# Side-chain changes in a nanobody against a bacterial Fido domain-containing protein

The target was a bacterial Fido domain-containing protein.

Target sequence: MDRFIYITPEQAKITHEKTIQYSGGGTLEELDFGKLESVLYNIQNDDWYPTFVDKLTHLFFCTCQFHSFADGNKRLAITLSTLFLLLNGYLSIAETFLAKTENISLNVAASKIDKELLHKIMEAIMNGSYDEDEALKLEIYNAINREL

Starting nanobody, numbered sequentially rather than by an antibody scheme: QLQLVESGGGLVQAGGSLRLSCTASGSANIMGWFRQGPGKEREFVAVIIQSLGVIYYVDSVKGRFTISRDNAKNTLYLQMNSLKSEDTAVYYCAAMPRRDQKAFVYWGKGTRVTVSS

Here is the predicted structure of the unmutated complex.
Amino acid sequence: MDRFIYITPEQAKITHEKTIQYSGGGTLEELDFGKLESVLYNIQNDDWYPTFVDKLTHLFFCTCQFHSFADGNKRLAITLSTLFLLLNGYLSIAETFLAKTENISLNVAASKIDKELLHKIMEAIMNGSYDEDEALKLEIYNAINREL
Amino acid sequence: QLQLVESGGGLVQAGGSLRLSCTASGSANIMGWFRQGPGKEREFVAVIIQSLGVIYYVDSVKGRFTISRDNAKNTLYLQMNSLKSEDTAVYYCAAMPRRDQKAFVYWGKGTRVTVSS
Repeated sequence: MDRFIYITPEQAKITHEKTIQYSGGGTLEELDFGKLESVLYNIQNDDWYPTFVDKLTHLFFCTCQFHSFADGNKRLAITLSTLFLLLNGYLSIAETFLAKTENISLNVAASKIDKELLHKIMEAIMNGSYDEDEALKLEIYNAINREL
Repeated sequence: QLQLVESGGGLVQAGGSLRLSCTASGSANIMGWFRQGPGKEREFVAVIIQSLGVIYYVDSVKGRFTISRDNAKNTLYLQMNSLKSEDTAVYYCAAMPRRDQKAFVYWGKGTRVTVSS
């Protein structure tokens, strides 16, 4: 039995379409869908991504960074990651995840939050410590506010 | 506390249709349907994420089931067409916790769907 339920490339395209439609429009143009397709396949590899948090982090980060579509990549990162949580039974954190990652997606796309910091963020959200982790809050604040 | 009450289950022949309803005592951004078949674990069926306009279905029901909601009535629906024997299950309505609440999903009591050959 597979450990996790994974989003398919077809489901990701449908999700992008809905994201654009709901957000008030934009283009559906694909710049390089193969990048996202590769991510969706690669996160299934337990040797490279041993934990759900590793898989979630890679999915979110790459969707933000890879410009697979002309529009909506940051919103798609949030939407696909929320769906990945729901499919795999992480129901109790789904609304909190959705609410907390909006600002994070902007700063990943701006290269202010790197993958290592994103992993810490995802781990804290999933284990319920995010709102009370003052050291992490400071780390995020410093990352967002440092000049690049 | 959010309360969820399902209705619409019953006995139906294969190929038939049923519409399930779930009335909520208040609003929720993320709502969905889950099911538990005989001897099986509870599995995901369909979800709506209202704030994003996202609807998603498990592959085994795609094209046959339609999830929708009436926000004025706080009611979630599952239209089930072309029913198969493997769709036999107790169907549960679920609402995910709001941002300011921790740790638990609101569940209905479930409604039984039996699909006969």

All structures and outcomes described here were computed, and no affinity was measured.

## Round 1: R98Y

The binder carrying R98Y, in CDR3, was predicted to fall far short of its parent, the best design so far and here the starting sequence. Arg98 had only grazed target Glu95, and the tyrosine form could not be placed on the target with confidence. So slight a contact explained little, although a positive charge near the glutamate may have helped. Arg98 was retained.

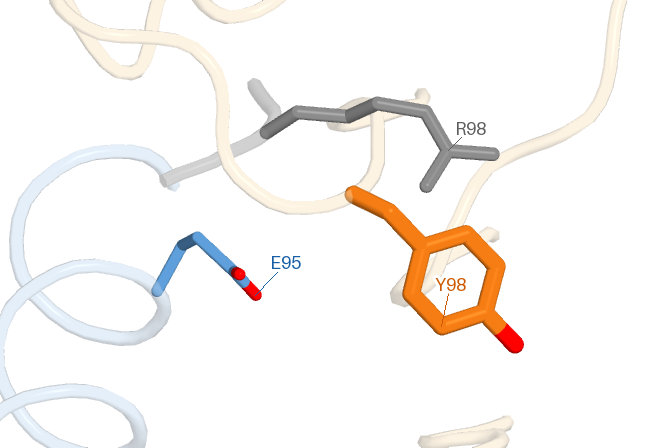
The R98Y change beside target Glu95, with the old side chain in gray, the new one in orange and the target residue in blue. Dashes in these pictures mark polar contacts in a single prediction; some don't hold up in repeat predictions, and the text doesn't count them.

## Round 2: L52N

Against the target, the L52N form performed worse than the parent in the predictions. Leu52, in CDR2, had rested against target Thr79 and Leu98, whereas the variant had no reliable binding pose. Asparagine is close to leucine in size but polar, which suggested that this patch needed a hydrophobic partner. The leucine stayed.

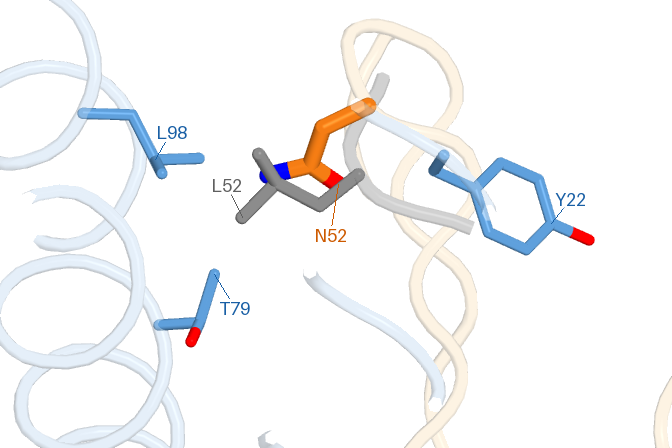
The L52N change with target Tyr22, Thr79 and Leu98.

## Round 3: V54G

The predicted effect of V54G was much weaker binding. Val54, also in CDR2, had lain against target Thr79, and without it the complex became uncertain. Glycine both removes the side chain and frees the backbone, so lost packing or a looser loop could have been responsible. The parent was unchanged.

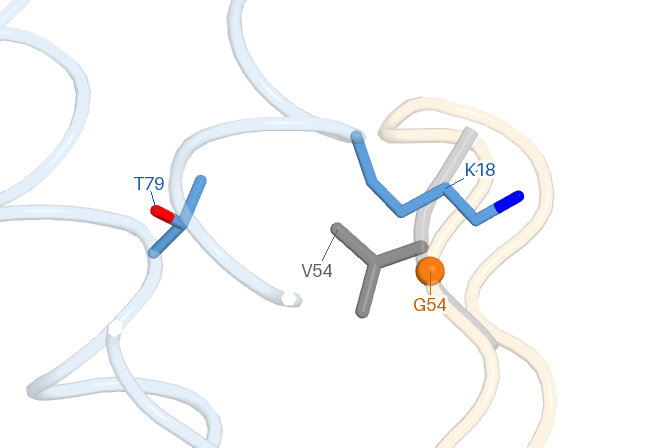
The V54G change with target Lys18 and Thr79.

## Round 4: N29H

There was reason to expect that N29H made binding far weaker. Asn29, in CDR1, had hydrogen-bonded to target Glu95 and packed against it, while the histidine form yielded no dependable pose. Histidine can also donate a hydrogen bond, but its larger ring probably could not reproduce the geometry of the amide. Asn29 was kept.

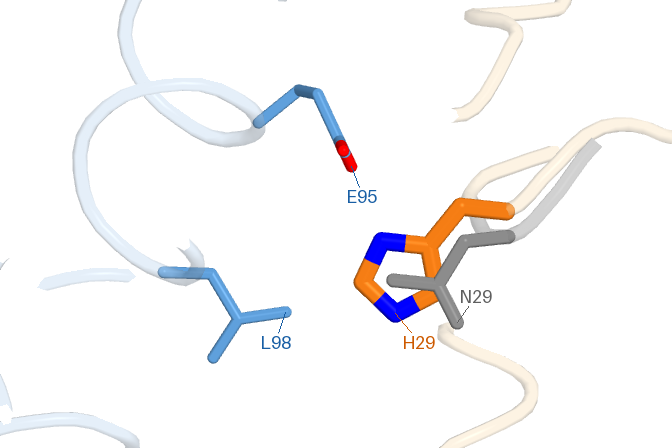
The N29H change with target Glu95 and Leu98.

## Round 5: Q50R

Following Q50R, the target was predicted to be bound less well than by the parent. Gln50, in CDR2, had made no consistent contact with the target, and the placement of the arginine variant was uncertain. The contacts did not account for the loss, and the change was dropped.

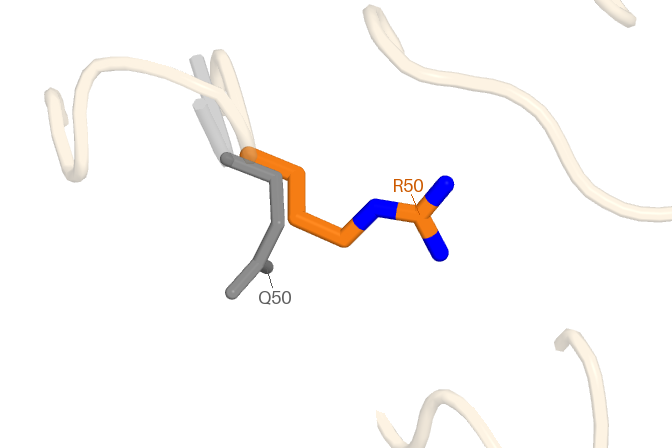
The Q50R change, with no target residue near enough to be drawn.

## Round 6: M96I

With M96I present, the binder's modelled hold on the target tightened. Met96, near the start of CDR3, had packed against target Leu86 and Leu91. Ile96 kept only the Leu91 contact, while binder Arg98 gained a salt bridge to target Glu95. Isoleucine is hydrophobic like methionine but branched and less flexible, so it may have settled the loop in a position that favored the bridge. This variant became the parent.

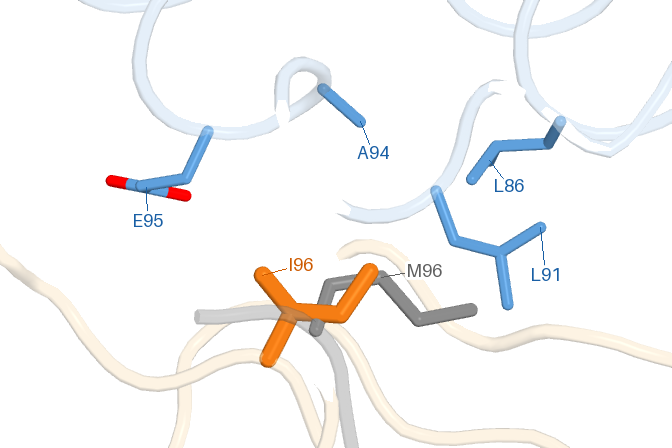
The M96I change with target Leu86, Leu91, Ala94 and Glu95.

## Round 7: N29S

The binder carrying N29S underperformed the new parent by a wide margin in predicted binding. Asn29 had again supplied a hydrogen bond and packing to target Glu95, and no trustworthy complex emerged with serine. The shorter side chain may not have reached the glutamate. Together with N29H, this suggested that polarity alone was insufficient without the size and shape of asparagine, which was retained.

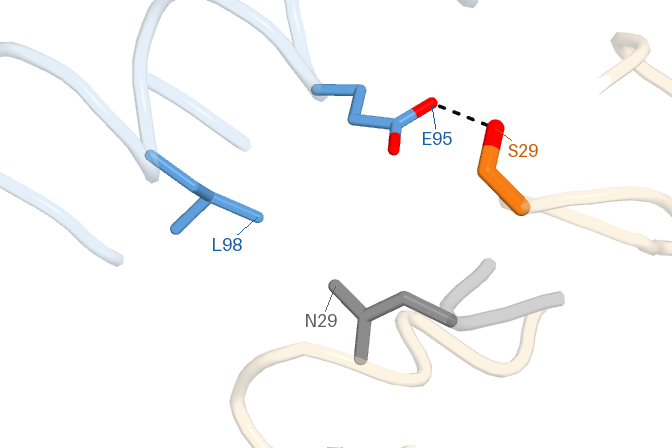
The N29S change with target Glu95 and Leu98.

## Round 8: S51L

Against the target, the S51L form was computed to perform far worse than the parent. Ser51, in CDR2, had only brushed target Tyr22, Arg75 and Leu98, and the leucine form could not be positioned reliably. A small residue lying close to several neighbors may have left little room for added bulk. The change was set aside.

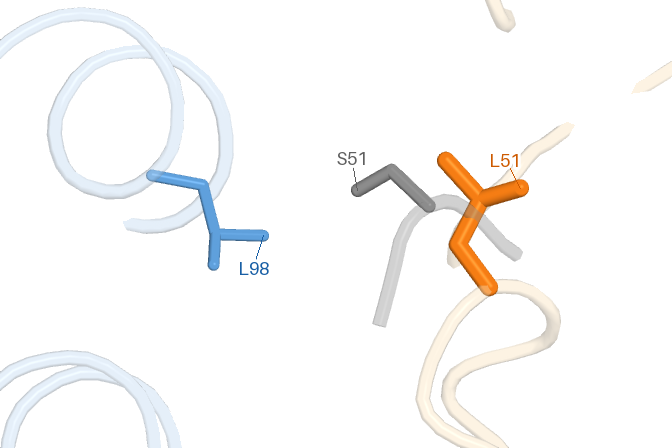
The S51L change beside target Leu98.

## Round 9: V47I

The expected effect of V47I was a large weakening of binding. Val47, in the framework just before CDR2, had sat against target Leu86, but the variant lacked a well-defined pose. Isoleucine adds only a methylene group and preserves the chemistry, so the result pointed to a tight steric limit. Val47 remained.

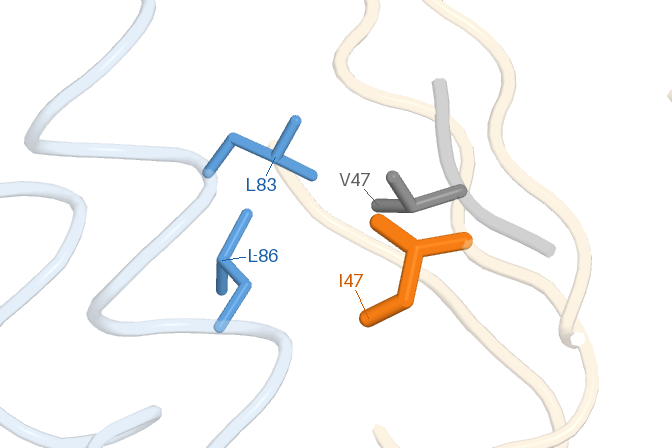
The V47I change with target Leu83 and Leu86.

## Round 10: Q50M

The calculations gave reason to expect far weaker binding from Q50M. In this parent, the backbone of Gln50 had formed a hydrogen bond to target Tyr22, whereas the methionine form gave no convincing arrangement. A backbone bond does not directly require glutamine. Since arginine had also fared poorly, the side chain may have helped to shape CDR2, though the contacts did not establish this. Gln50 was kept.

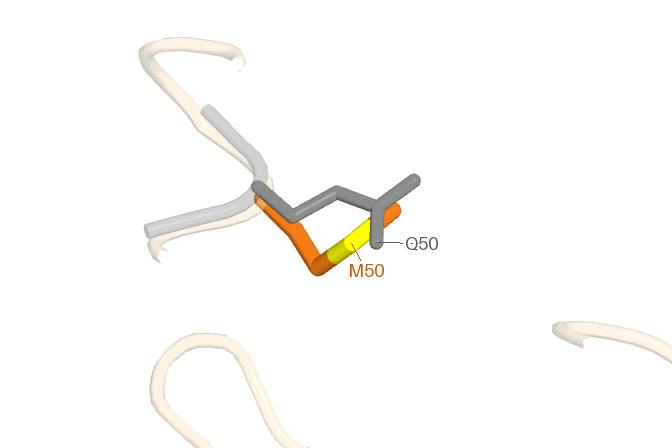
The Q50M change, with no target residue within drawing range.

## Round 11: P97T

Following P97T, the target was predicted to be bound better than by the parent. Both proline and threonine at this CDR3 position only skimmed target Glu95, and the differences lay elsewhere. Binder Ser51 gained a backbone hydrogen bond to target Tyr22, while binder Ile30 lost its packing against target Ala94. Binder Arg98 gave up its salt bridge with Glu95, settled against target Ala99 and approached the like charge of target Lys100.

Releasing the backbone constraint of proline may have let the loop seat differently, but these mixed shifts did not clearly explain the gain. P97T was carried forward.

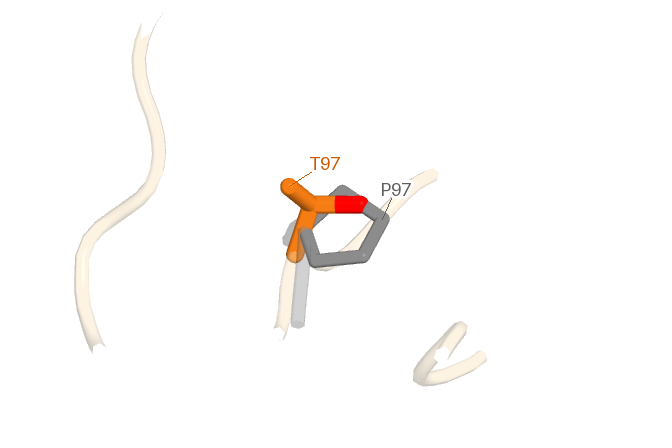
The P97T change, with no target residue close enough to appear.

## Round 12: A103S

Once A103S was present, the binder's predicted grip tightened. Ala103, in CDR3, had packed against target Ser92 and Glu95. Ser103 instead lay against target Ile93 and hydrogen-bonded to the backbone of target Glu95 and Thr96, with further bonding to Thr96 through its own backbone and hydroxyl. Binder Asn29 also gained packing against Glu95. The hydroxyl probably supplied a partner for polar groups on this helical stretch while adding little volume. The change entered the parent.

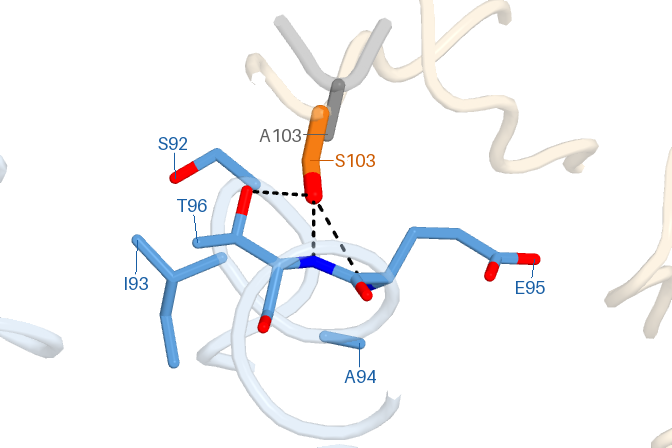
The A103S change with target Ser92, Ile93, Ala94, Glu95 and Thr96.

## Round 13: Y56F

The binder carrying Y56F outperformed the parent in predicted binding. Tyr56, on the strand following CDR2, had packed against target Gln11, Leu83 and Leu87, and Phe56 did the same. Elsewhere, binder Lys62 gained a salt bridge with target Glu10, and binder Ile30 lost contact with target Leu86.

The tyrosine's hydrogen bond to Gln11, seen in the starting design, was already absent in the parent. Removing a hydroxyl with no steady partner may therefore have suited the leucine-rich surface. Phe56 was adopted.

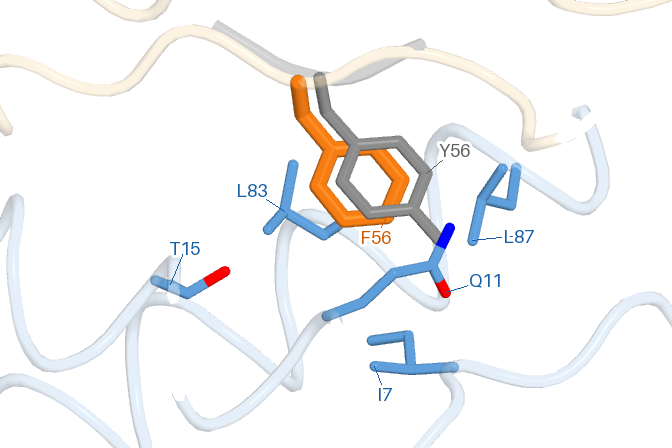
The Y56F change with target Ile7, Gln11, Thr15, Leu83 and Leu87.

## Round 14: F56W

Against the target, the F56W form was predicted to do worse than the parent. Trp56 still met target Gln11 and Leu83 but exchanged Leu87 for Ile7, and the salt bridge between binder Lys62 and target Glu10 disappeared. The larger indole probably shifted this side of the interface, leaving the plain phenyl ring the best fit of the aromatics tried. Phe56 stayed.

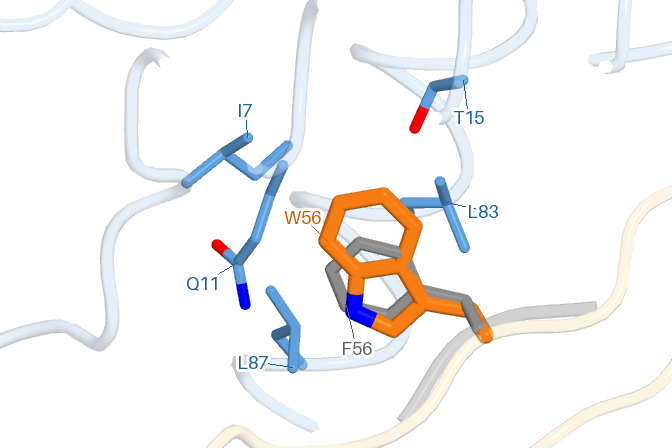
The F56W change with target Ile7, Gln11, Thr15, Leu83 and Leu87.

## Round 15: D100G

The computed effect of D100G was that binding became neither appreciably stronger nor weaker. Neither residue at this CDR3 position made a lasting contact with the target. Binder Gln101 gained a hydrogen bond to target Lys100, and binder Arg98 no longer lay close to that lysine. These seemingly helpful shifts brought no clear benefit, perhaps because added flexibility offset them. The parent kept Asp100.

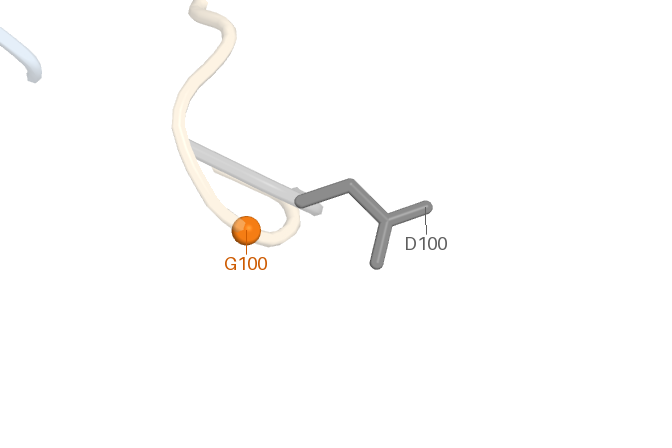
The D100G change, with no target residue near enough to be shown.

## Round 16: S103L

There was reason to expect much weaker binding with S103L. In the parent, Ser103 had hydrogen-bonded to the backbone of target Ser92, Glu95 and Thr96, and to the Thr96 side chain. The leucine form found no secure pose. Leucine lacks the hydroxyl, but so had alanine, which still allowed a defined complex, so bulk probably added to the penalty. Ser103 was retained.

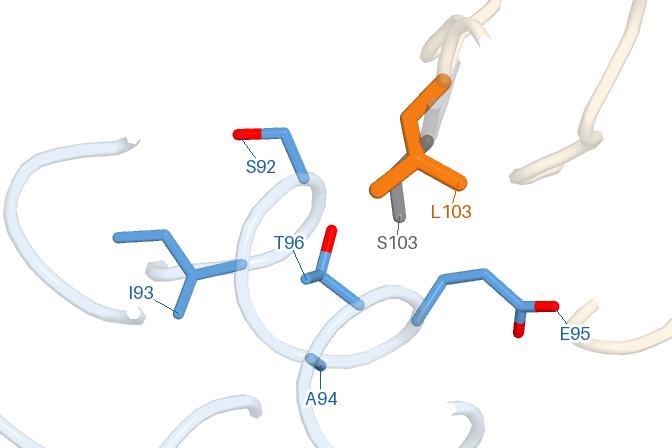
The S103L change with target Ser92, Ile93, Ala94, Glu95 and Thr96.

## Round 17: I49L

Following I49L, the target was expected to be bound far less well than by the parent. Ile49, in CDR2, had rested on target Leu86, whereas Leu49 met target Thr82, and binder Ile30 took up contact with Leu86. At target Glu95, binder Asn29 lost its packing, and binder Ser103 exchanged its hydrogen bond to the backbone for simple packing. Moving the side-chain branch thus appeared to disturb contacts in the other loops. The change was discarded.

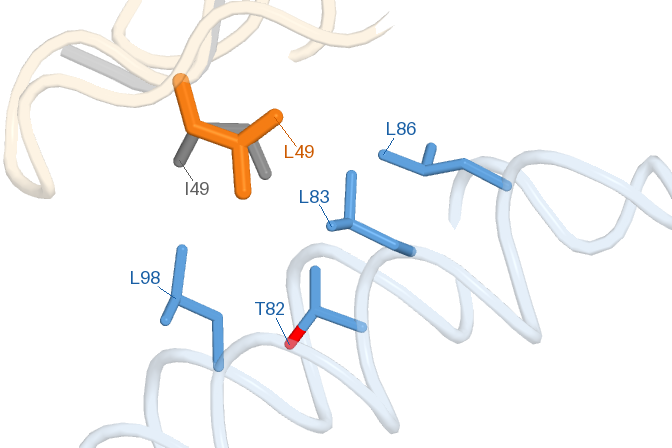
The I49L change with target Thr82, Leu83, Leu86 and Leu98.

## Round 18: S51I

With S51I present, the binder's modelled hold loosened greatly. Ser51 had made only glancing contact with target Tyr22 and Leu98, while Ile51 formed a backbone hydrogen bond to the former and packed against the latter. Target Glu95 gained a salt bridge with binder Arg98 and a side-chain hydrogen bond with binder Ser103, but lost its backbone bond to Ser103 and its packing with binder Asn29. Binder Phe44 also left target Leu86.

As with leucine, bulk at this position may have displaced the binder at a cost that new contacts could not repay. Ser51 was kept.

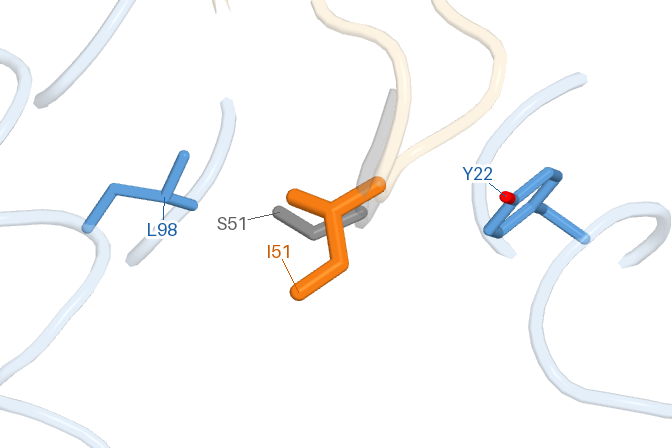
The S51I change with target Tyr22 and Leu98.

## The design with M96I, P97T, A103S and Y56F

The best design overall carried M96I, P97T, A103S and Y56F. It ranked far above the starting design in predicted binding, and its interface was modelled with confidence.

Final sequence: QLQLVESGGGLVQAGGSLRLSCTASGSANIMGWFRQGPGKEREFVAVIIQSLGVIFYVDSVKGRFTISRDNAKNTLYLQMNSLKSEDTAVYYCAAITRRDQKSFVYWGKGTRVTVSS

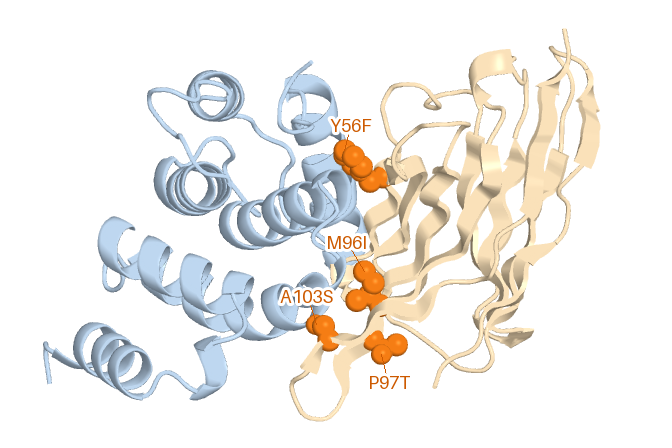
The whole final complex, with the target in pale blue, the binder in pale orange and the side chains changed by M96I, P97T, A103S and Y56F as orange spheres.

## What the target wanted from a binder

The predictions favored closely fitted hydrophobic side chains over the target's helical surface. Binder Phe34, Ile96, Val105 and Trp107 covered target Leu91, while binder Phe44, Val47 and Ile49 covered target Leu86. Binder Leu52 and Val54 met target Thr79, and binder Ile30 and Leu52 met target Leu98. Against target Gln11, Leu83 and Leu87, phenylalanine at binder position 56 was preferred to tyrosine or tryptophan.

Around target Glu95, the predictions favored compact hydrogen-bonding groups: asparagine at binder position 29 for the glutamate itself, and serine at 103 for the local backbone and target Thr96. They also preferred the binder with Gln50, a small Ser51, Thr97 and Arg98, for reasons less evident from the contacts. A salt bridge from binder Lys62 to target Glu10 accompanied the best design but was never tested alone.

The changes to avoid, on these predictions, were added bulk at binder positions 47, 51 and 103, a polar replacement for Leu52, removal of the Val54 side chain, and a larger or smaller substitute for Asn29. Even conservative exchanges such as V47I and I49L were strongly disfavored, suggesting that this surface selected for side-chain shape as well as hydrophobicity.